Biochemist: Which surface of the target, a lipocalin-like domain-containing protein from Pedobacter, does this minibinder cover?

Structural biologist: Mostly β-strands rich in glutamate, with some lysines and hydrophobic side chains. All structures and binding changes here are computed, and none is confirmed by measurement.

Biochemist: The target sequence is MKKTLLIIFVAIGIHAQAQNKSLDQKLIGKWKAISKIEIEKTNGEVSETEKELYKAGEKSYEFTKKNTVIISQGYGKHKEELPAFSQANKLFLGKDNKNKTPYIVSFGQGKVKLLKTETKTKKGKNIVETEEVILIQ

The starting binder is QPVDIEEAAERFRRRYGRLAGRLTRRELERFFRDVLVGPIPESAFRRARRRFSRPSLRLFRRFLREEYGIAL

Predicted complex (target, then binder):
């Protein structure tokens, strides 16, 4: 009787644990956005490149202990708070993140790199879009 | 002060109309409403990347940064 109840509680606990998503502790805090690089490849060849360089204080990301990110733009004039959670080295941003491509997170020397890659087919061509965001503390 | 979406679209057209290709007033108003009045400018712009050409998106990004301080 008690062992059967323990098995049920363990199963419920495992299910609840899988539903309790959190942010990587290394992301928690405020990060200055340095750059965004967007690359498009068409059939394996680079077809477009876009690069944005941000001025000091222009844009920031604050990952909170409440599993959100506050994206500040325009030197603080515009702030948005989005749900955010981590799973291994993946970062999921946004309200309906179930069907969204995550960022791959890399840490090094006071920097964070957020890398997103999406693939689509358009007019019979293979399009690969890459977005890289560099953050510093 | 409320954001005037119709003025934003008109100002964009005056500044970039020859460079932006064929963008209708309705498309511009919808885009600026989504980014300037909508809930999440980053998400709205990401959705716009599915609907607009890269040259048009460059002009949107430039205009938003210059006029509204939104750096996407």
């Amino acid at each position: 009787m008690k062992k059967t109840l323990l098995i049920i509680f363990v199963a419920i606990g495992i299910h609840a644990q899988a539903q309790n998503k959190s942010l990587d502790q290394k992301l928690i805090g405020k990060w200055k956005a340095i750059s965004k690089i967007e690359i498009e490849k068409t059939n394996g060849e680079v077809s477009e490149t876009e690069k944005e360089l941000y001025k000091a204080g222009e844009k920031s990301y604050e990952f909170t202990k409440k599993n959100t990110v506050i994206i500040s733009q325009g030197y603080g004039k515009h702030k948005e708070e989005l749900p955010a959670f981590s799973q291994a080295n993946k970062l999921f941003l946004g309200k309906d993140n179930k069907n969204k491509t995550p960022y791959i997170v890399s840490f090094g020397q006071g920097k964070v790199k957020l890398l997103k890659t999406e693939t689509k087919t358009k007019k019979g061509k293979n399009i690969v879009e890459t977005e890289e965001v560099i953050l510093i503390q | 002060q409320p954001v005037d979406i119709e003025e934003a679209a008109e100002r964009f057209r005056r500044r970039y109309g020859r460079l932006a290709g064929r963008l209708t007033r309705r498309e511009l108003e919808r885009f600026f409403r989504d980014v300037l009045v909508g809930p999440i400018p980053e998400s709205a712009f990401r959705r716009a990347r599915r609907r607009f050409s890269r040259p048009s998106l460059r002009l949107f990004r430039r205009f938003l940064r210059e006029e509204y301080g939104i750096a996407l």

Before I order Arg58Val+Arg61Asn, does it hurt binding?

Structural biologist: Yes, predicted binding suffers badly. In the binder's fourth helix, Arg58 forms salt bridges with target Glu48 and Glu50, and Arg61 with Glu38 and Glu52. The mutant has no reliable pose, plausibly because short, neutral replacements cannot pair with those acids.

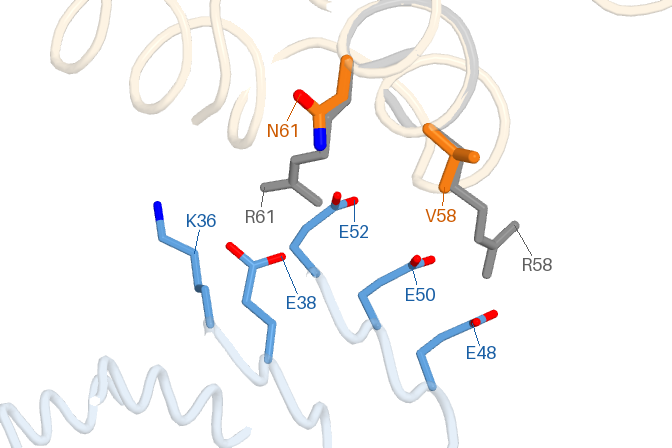
Arg58Val+Arg61Asn overlaid on the earlier pose near target Glu38, Glu48, Glu50 and Glu52, with old side chains gray, new ones orange and target residues blue. In every panel, a dashed line is a polar contact in that particular model; the discussion ignores those that don't recur across predictions.

Biochemist: Evaluate Arg49Lys+Arg65Val+Leu72Tyr: better, worse or equivalent?

Structural biologist: Much worse, by prediction, with no dependable pose. Binder Arg49 pairs with target Glu38 and Glu131, Arg65 with Glu52 and Glu58, and terminal Leu72 hydrogen-bonds through its backbone to Lys36 and Lys59. Only Arg65Val removes a charge, making it a suspect.

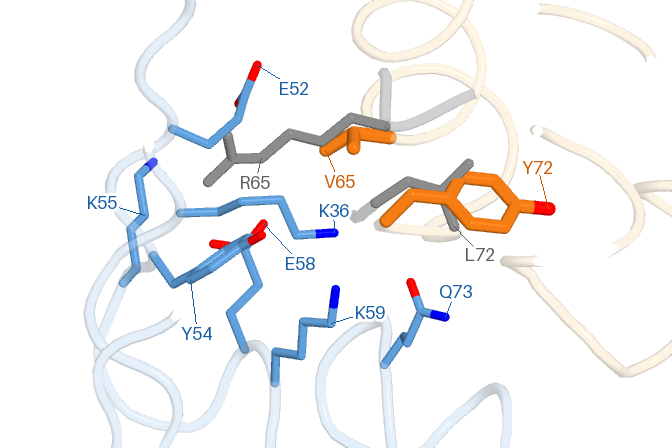
Arg65Val and Leu72Tyr overlaid on the earlier pose near target Lys36, Glu52, Glu58 and Lys59.

Biochemist: Should Pro41Leu+Arg65Tyr be avoided?

Structural biologist: Yes, predicted binding drops sharply, and placement is uncertain. Binder Pro41, in the third helix, only grazes target Glu80, so losing Arg65's salt bridges seems the likelier cause.

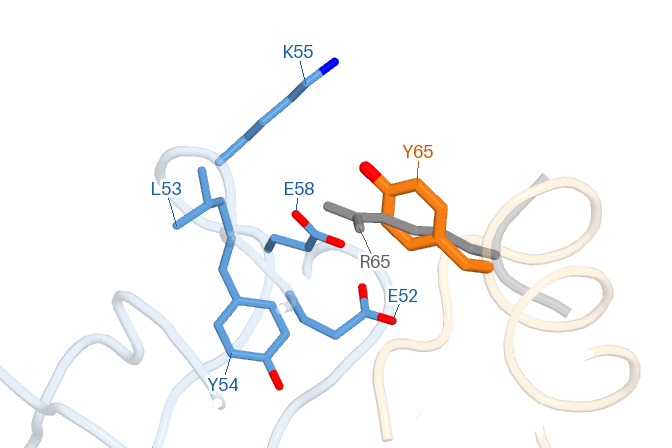
Arg65Tyr near target Glu52, Leu53 and Glu58.

Biochemist: Is Ile5Val+Arg49Lys deleterious?

Structural biologist: No, it is predicted to be advantageous, and becomes the current lead. Binder position 5 makes no lasting target contact either way, and Lys49 keeps the bridges to target Glu38 and Glu131. Binder Glu42 gains a hydrogen bond to target Gln73, but the contacts don't clearly explain the improvement.

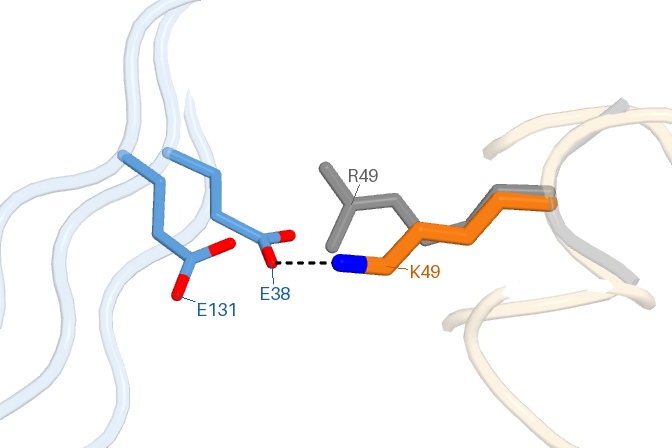
Arg49Lys near target Glu38 and Glu131.

Biochemist: Would Glu42Ile+Arg46Tyr hurt binding?

Structural biologist: Yes, modelled binding suffers. In the binder's third helix, Ile42 still rests against target Ile71 and Glu80, but lacks glutamate's bridges to Lys36 and Lys59 and its hydrogen bond to Gln73. Tyr46 removes a positive charge near target Lys116 yet makes only glancing contacts. The lost bridges probably outweigh that relief.

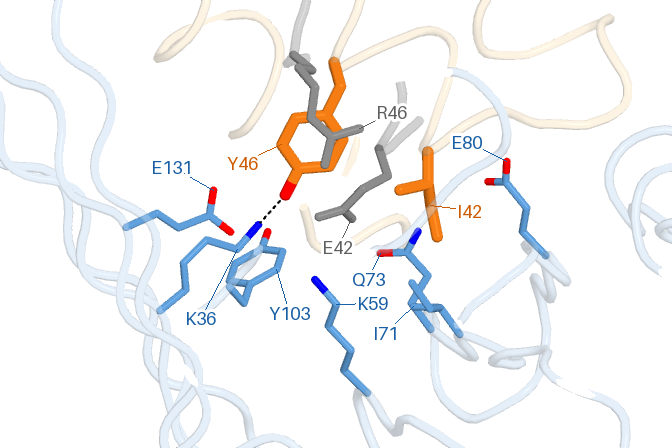
Glu42Ile+Arg46Tyr near target Lys36, Lys59, Ile71 and Gln73.

Biochemist: How does Glu42Tyr+Ala71Val compare?

Structural biologist: A far worse binder, computationally, without a settled pose. Position 42 loses its charge again. Ala71, in the binder's tail, nestles against target Tyr54 and Glu58, where branched valine may fit poorly.

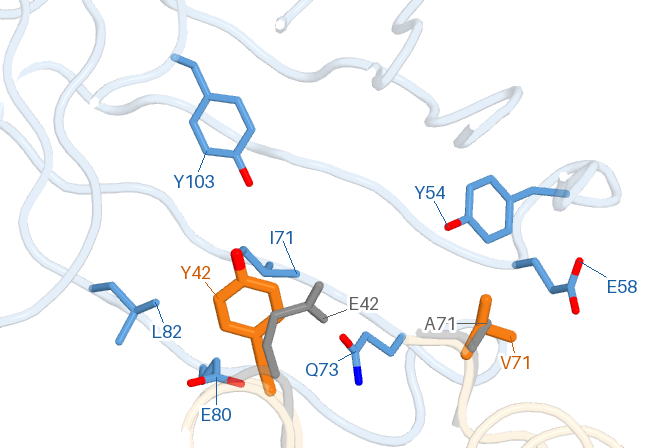
Glu42Tyr+Ala71Val near target Tyr54, Glu58, Ile71 and Glu80.

Biochemist: Should I avoid Pro41Lys+Arg54Glu+Gly69Ser?

Structural biologist: Yes, expect a large drop. Binder Arg54, in the fourth helix, bridges target Glu40 and Glu129; Glu54 instead sits near Glu38 and Glu50, suggesting repulsion. Binder Lys41 gains contacts with target His78 and Glu80, while Ile40 loses Glu80. Binder Ser69 preserves the backbone bond to target Gly74.

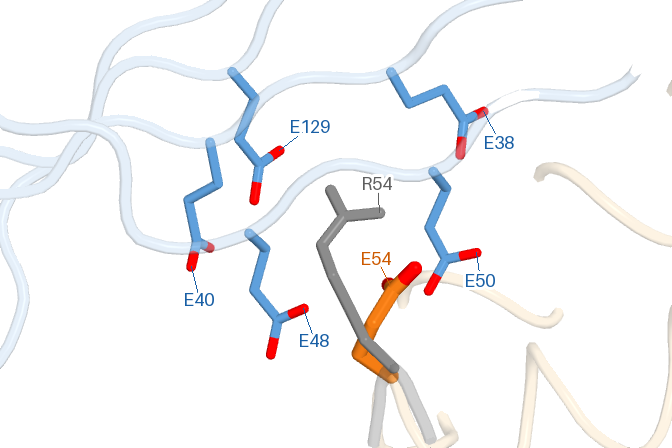
Arg54Glu near target Glu38, Glu40, Glu50 and Glu129.

Biochemist: Is Glu42Ala+Lys49Arg deleterious?

Structural biologist: Yes, strongly so in the prediction, which finds no trustworthy pose. Binder Arg49 supported a pose in the starting design, so suspicion falls on Ala42, which cannot pair with the target's lysines.

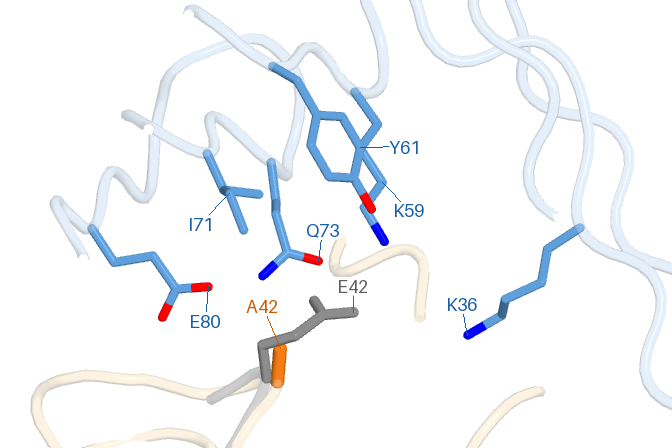
Glu42Ala near target Lys36, Lys59 and Gln73.

Biochemist: Before Arg58Lys+Arg61Val goes on the order sheet, does it hurt?

Structural biologist: Yes, predicted binding falls steeply, leaving the pose unresolved. Binder Lys58 stays positive, but Val61 cannot bridge target Glu38 and Glu52. Whether lysine alone would serve at 58 remains open.

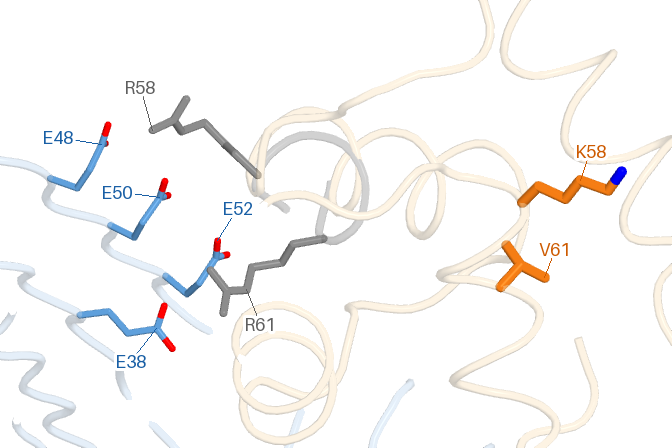
Arg58Lys+Arg61Val overlaid on the earlier pose near target Glu38, Glu48, Glu50 and Glu52.

Biochemist: Evaluate Ile40Gly+Glu42Arg+Lys49Arg.

Structural biologist: Predicted to be much worse, with no convincing placement. Glycine removes the side chain that the binder's loop lays against target Glu80 and Leu82, and Arg42 would bring positive charge toward target Lys36 and Lys59. Either could matter.

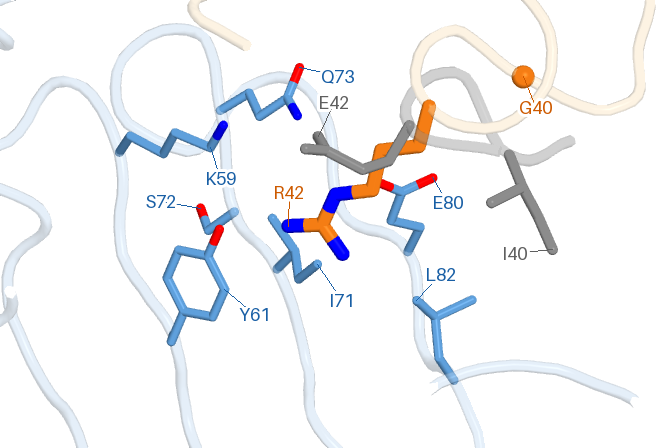
Ile40Gly and Glu42Arg overlaid on the earlier pose near target Lys59, Glu80 and Leu82.

Biochemist: Should Glu42Asp+Ile70Gly+Ala71Pro be avoided?

Structural biologist: Yes, computed binding plunges and no clear pose emerges. Aspartate keeps the charge with less reach. In the binder's tail, Gly70 gives up isoleucine's packing against target His78, and proline, lacking an amide hydrogen, may disrupt Ala71's backbone bonding to target Lys59 and Gln73.

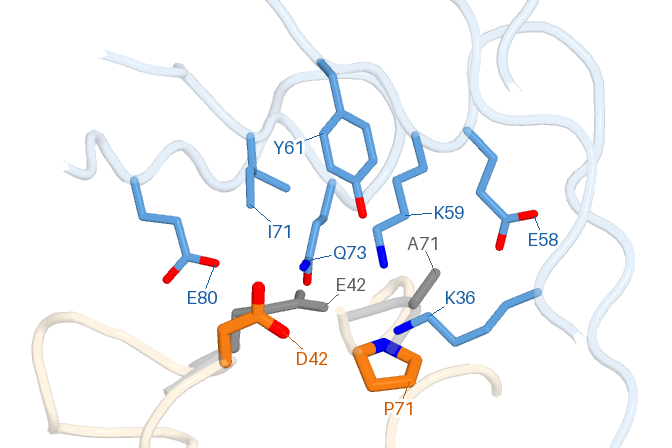
Glu42Asp and Ala71Pro overlaid on the earlier pose near target Lys36, Lys59 and Gln73.

Biochemist: Is Ser43Lys+Leu72His deleterious?

Structural biologist: Yes, severely, by prediction; the placement is unreliable. Binder Ser43 merely brushes target Leu82, and Leu72 bonds through its backbone to Lys36 and Tyr54. Those contacts don't explain so large a loss.

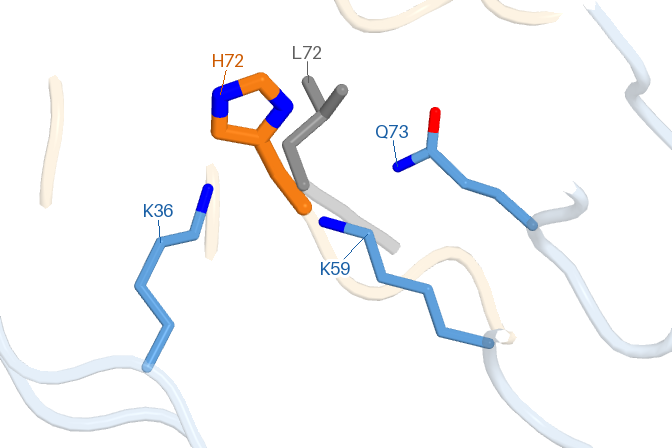
Leu72His near target Lys36, Lys59 and Gln73.

Biochemist: Does Ile40Val+Ser43Arg+Ala71Val hurt binding?

Structural biologist: Yes, predicted binding suffers greatly, with no firm pose. Binder Val40 offers target Leu82 less surface, Arg43 adds bulk nearby, and Val71 may crowd target Tyr54. I can't separate their effects.

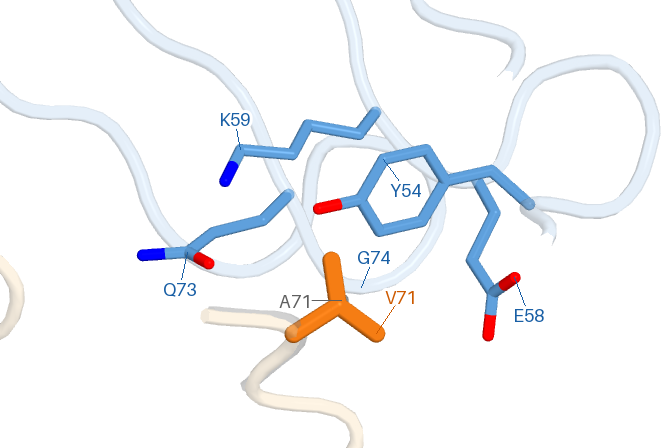
Ala71Val near target Tyr54, Glu58 and Gln73.

Biochemist: Evaluate Ile40Arg+Arg46Glu: better, worse or equivalent?

Structural biologist: Far better, by prediction, so this is now the current lead. Binder Glu46 turns an unfavorable pairing with target Lys116 into a salt bridge, despite lying near Glu131. Binder Arg40 loses target Leu82 but still leans on Glu80, without a salt bridge. Binder Ser43 gains hydrogen bonds to that glutamate, and Pro55 meets target Glu48, while Glu42 loses its bond to Gln73. The reversal at 46 is an appealing explanation, though neither swap appears alone.

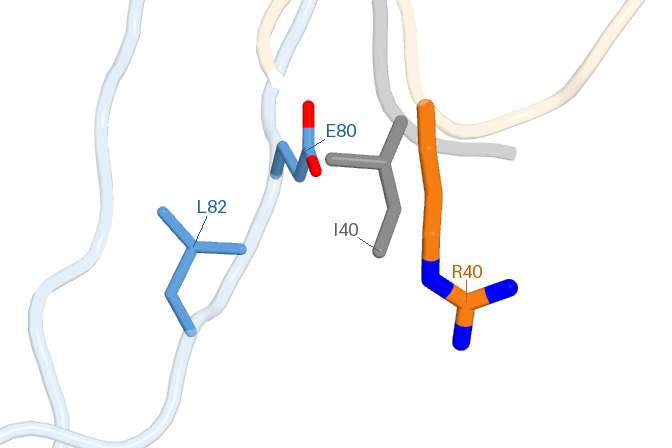
Ile40Arg near target Glu80 and Leu82.

Biochemist: Should Arg40Ala+Glu42Met+Ala71Gly be avoided?

Structural biologist: Yes, modelled binding drops heavily, without a credible pose. Alanine and glycine trim the surfaces that meet target Glu80 and Tyr54, and methionine cannot replace binder Glu42's bridge to target Lys59.

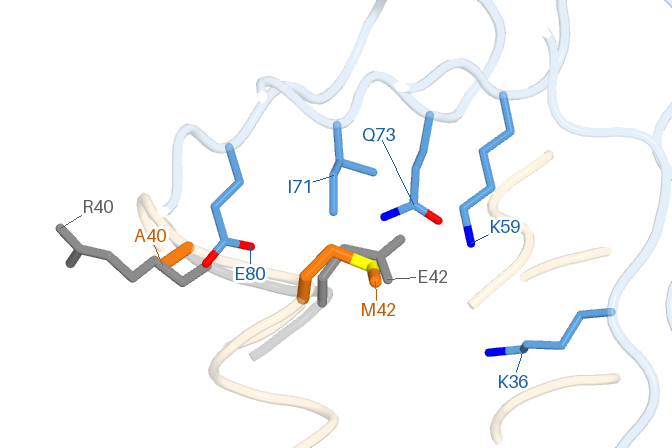
Arg40Ala and Glu42Met near target Lys59, Ile71 and Glu80.

Biochemist: Is Pro55Tyr+Arg61Val+Leu72Trp deleterious?

Structural biologist: Yes, it is predicted to be highly so, and its placement is doubtful. Binder Arg61, now bridging target Glu38 and Glu50, loses its charge. Large rings might also disturb Pro55's contact with target Glu48 and the tail's backbone bonds.

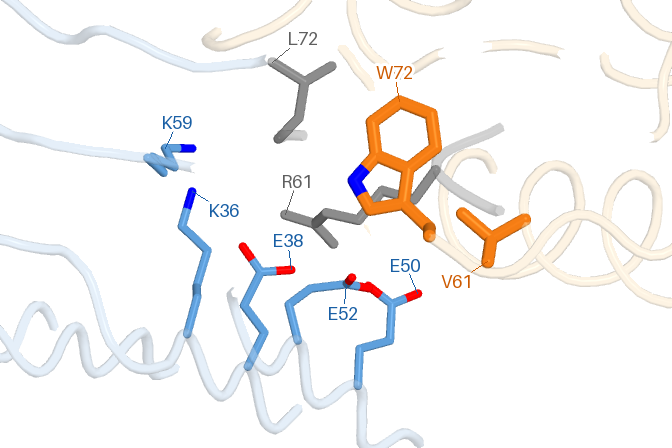
Arg61Val and Leu72Trp overlaid on the earlier pose near target Lys36, Glu38, Glu50 and Lys59.

Biochemist: Before I order Arg58Tyr+Arg61Trp, does it hurt?

Structural biologist: Yes, expected binding is far weaker, with no well-defined pose. Aromatic bulk apparently cannot substitute for the arginines' bridges to target Glu38, Glu48 and Glu50.

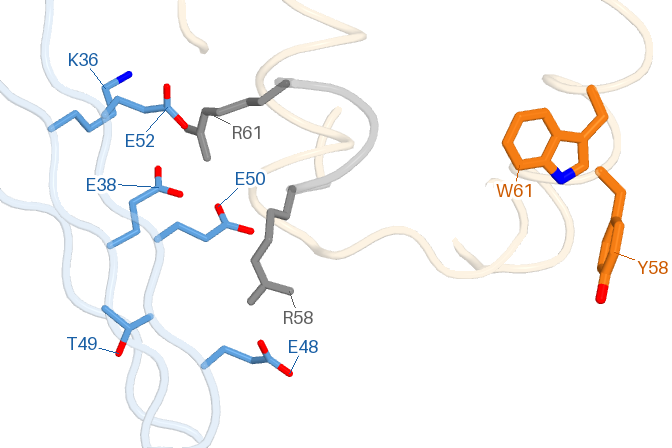
Arg58Tyr+Arg61Trp overlaid on the earlier pose near target Glu38, Glu48 and Glu50.

Biochemist: Evaluate Arg40Lys+Glu42Gln.

Structural biologist: A much worse binder, as modelled. Binder Lys40 still contacts target Glu80. Gln42 keeps glutamate's packing against target Ile71 but loses the Lys59 bridge, suggesting that shape alone is insufficient. Binder Arg54 gains a bridge to target Glu40, but binder Glu46 loses Lys116, and Pro55 and Leu72 also shed contacts.

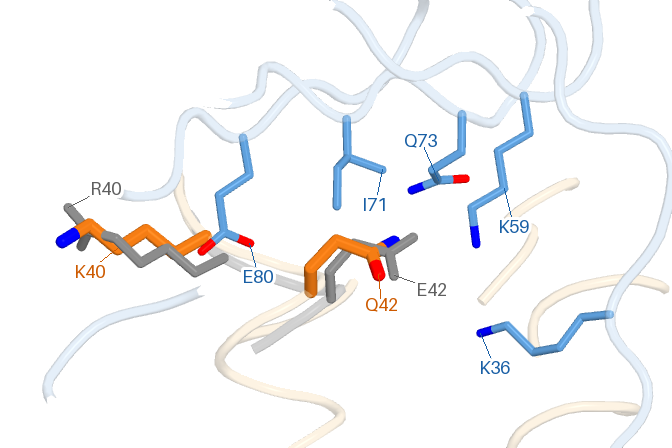
Arg40Lys+Glu42Gln near target Lys59, Ile71 and Glu80.

Biochemist: Should Thr24Ser+Arg26Glu+Pro41His be avoided?

Structural biologist: No, it boosts predicted binding and becomes the current lead. Binder positions 24 and 26 have no persistent target contact before or after. Where proline only skimmed the surface, His41 packs against and hydrogen-bonds to target His78, and its backbone bonds to Glu80. Binder Tyr68 also bonds to His78, though Arg61 loses target Glu50. His41 plausibly helps, but the other swaps may contribute.

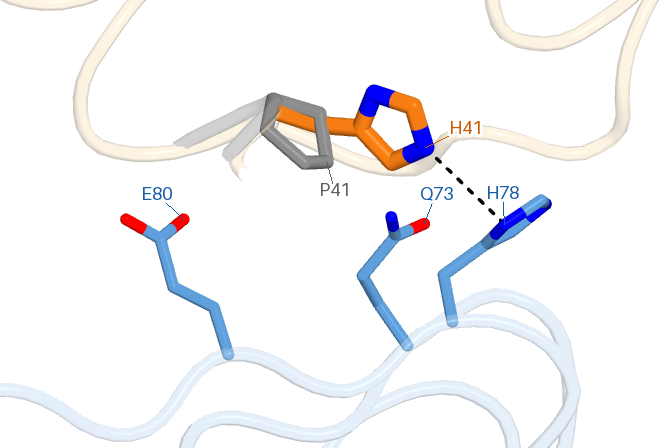
Pro41His near target Gln73, His78 and Glu80.

Biochemist: Which design is best overall?

Structural biologist: That last mutant, with a confident modelled interface and far better predicted binding than the start. It carries Ile5Val+Thr24Ser+Arg26Glu+Ile40Arg+Pro41His+Arg46Glu+Arg49Lys.

Its sequence is QPVDVEEAAERFRRRYGRLAGRLSREELERFFRDVLVGPRHESAFERAKRRFSRPSLRLFRRFLREEYGIAL

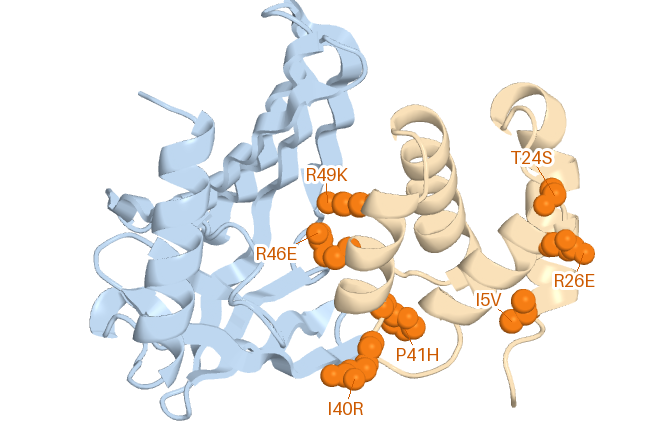
The final complex, with the target pale blue, the binder pale orange and side chains differing from the start as orange spheres.

Biochemist: So what does this target want?

Structural biologist: The predictions favor charges matched to each patch, with the caveat that every swap comes in company. Binder Lys49, Arg54, Arg58, Arg61 and Arg65 supply long, positive side chains for the target's glutamates, while binder Glu42 and Glu46 answer target Lys59 and Lys116. Around target His78 and Glu80, they favor Arg40 for packing and His41 and Ser43 for hydrogen bonds. In the binder's tail, keep Ile70 against target His78, small Ala71 against Tyr54, and Leu72 with its backbone bonds. Avoid replacing Glu42, stripping or reversing the fourth helix's positive charges, and reshaping that tail.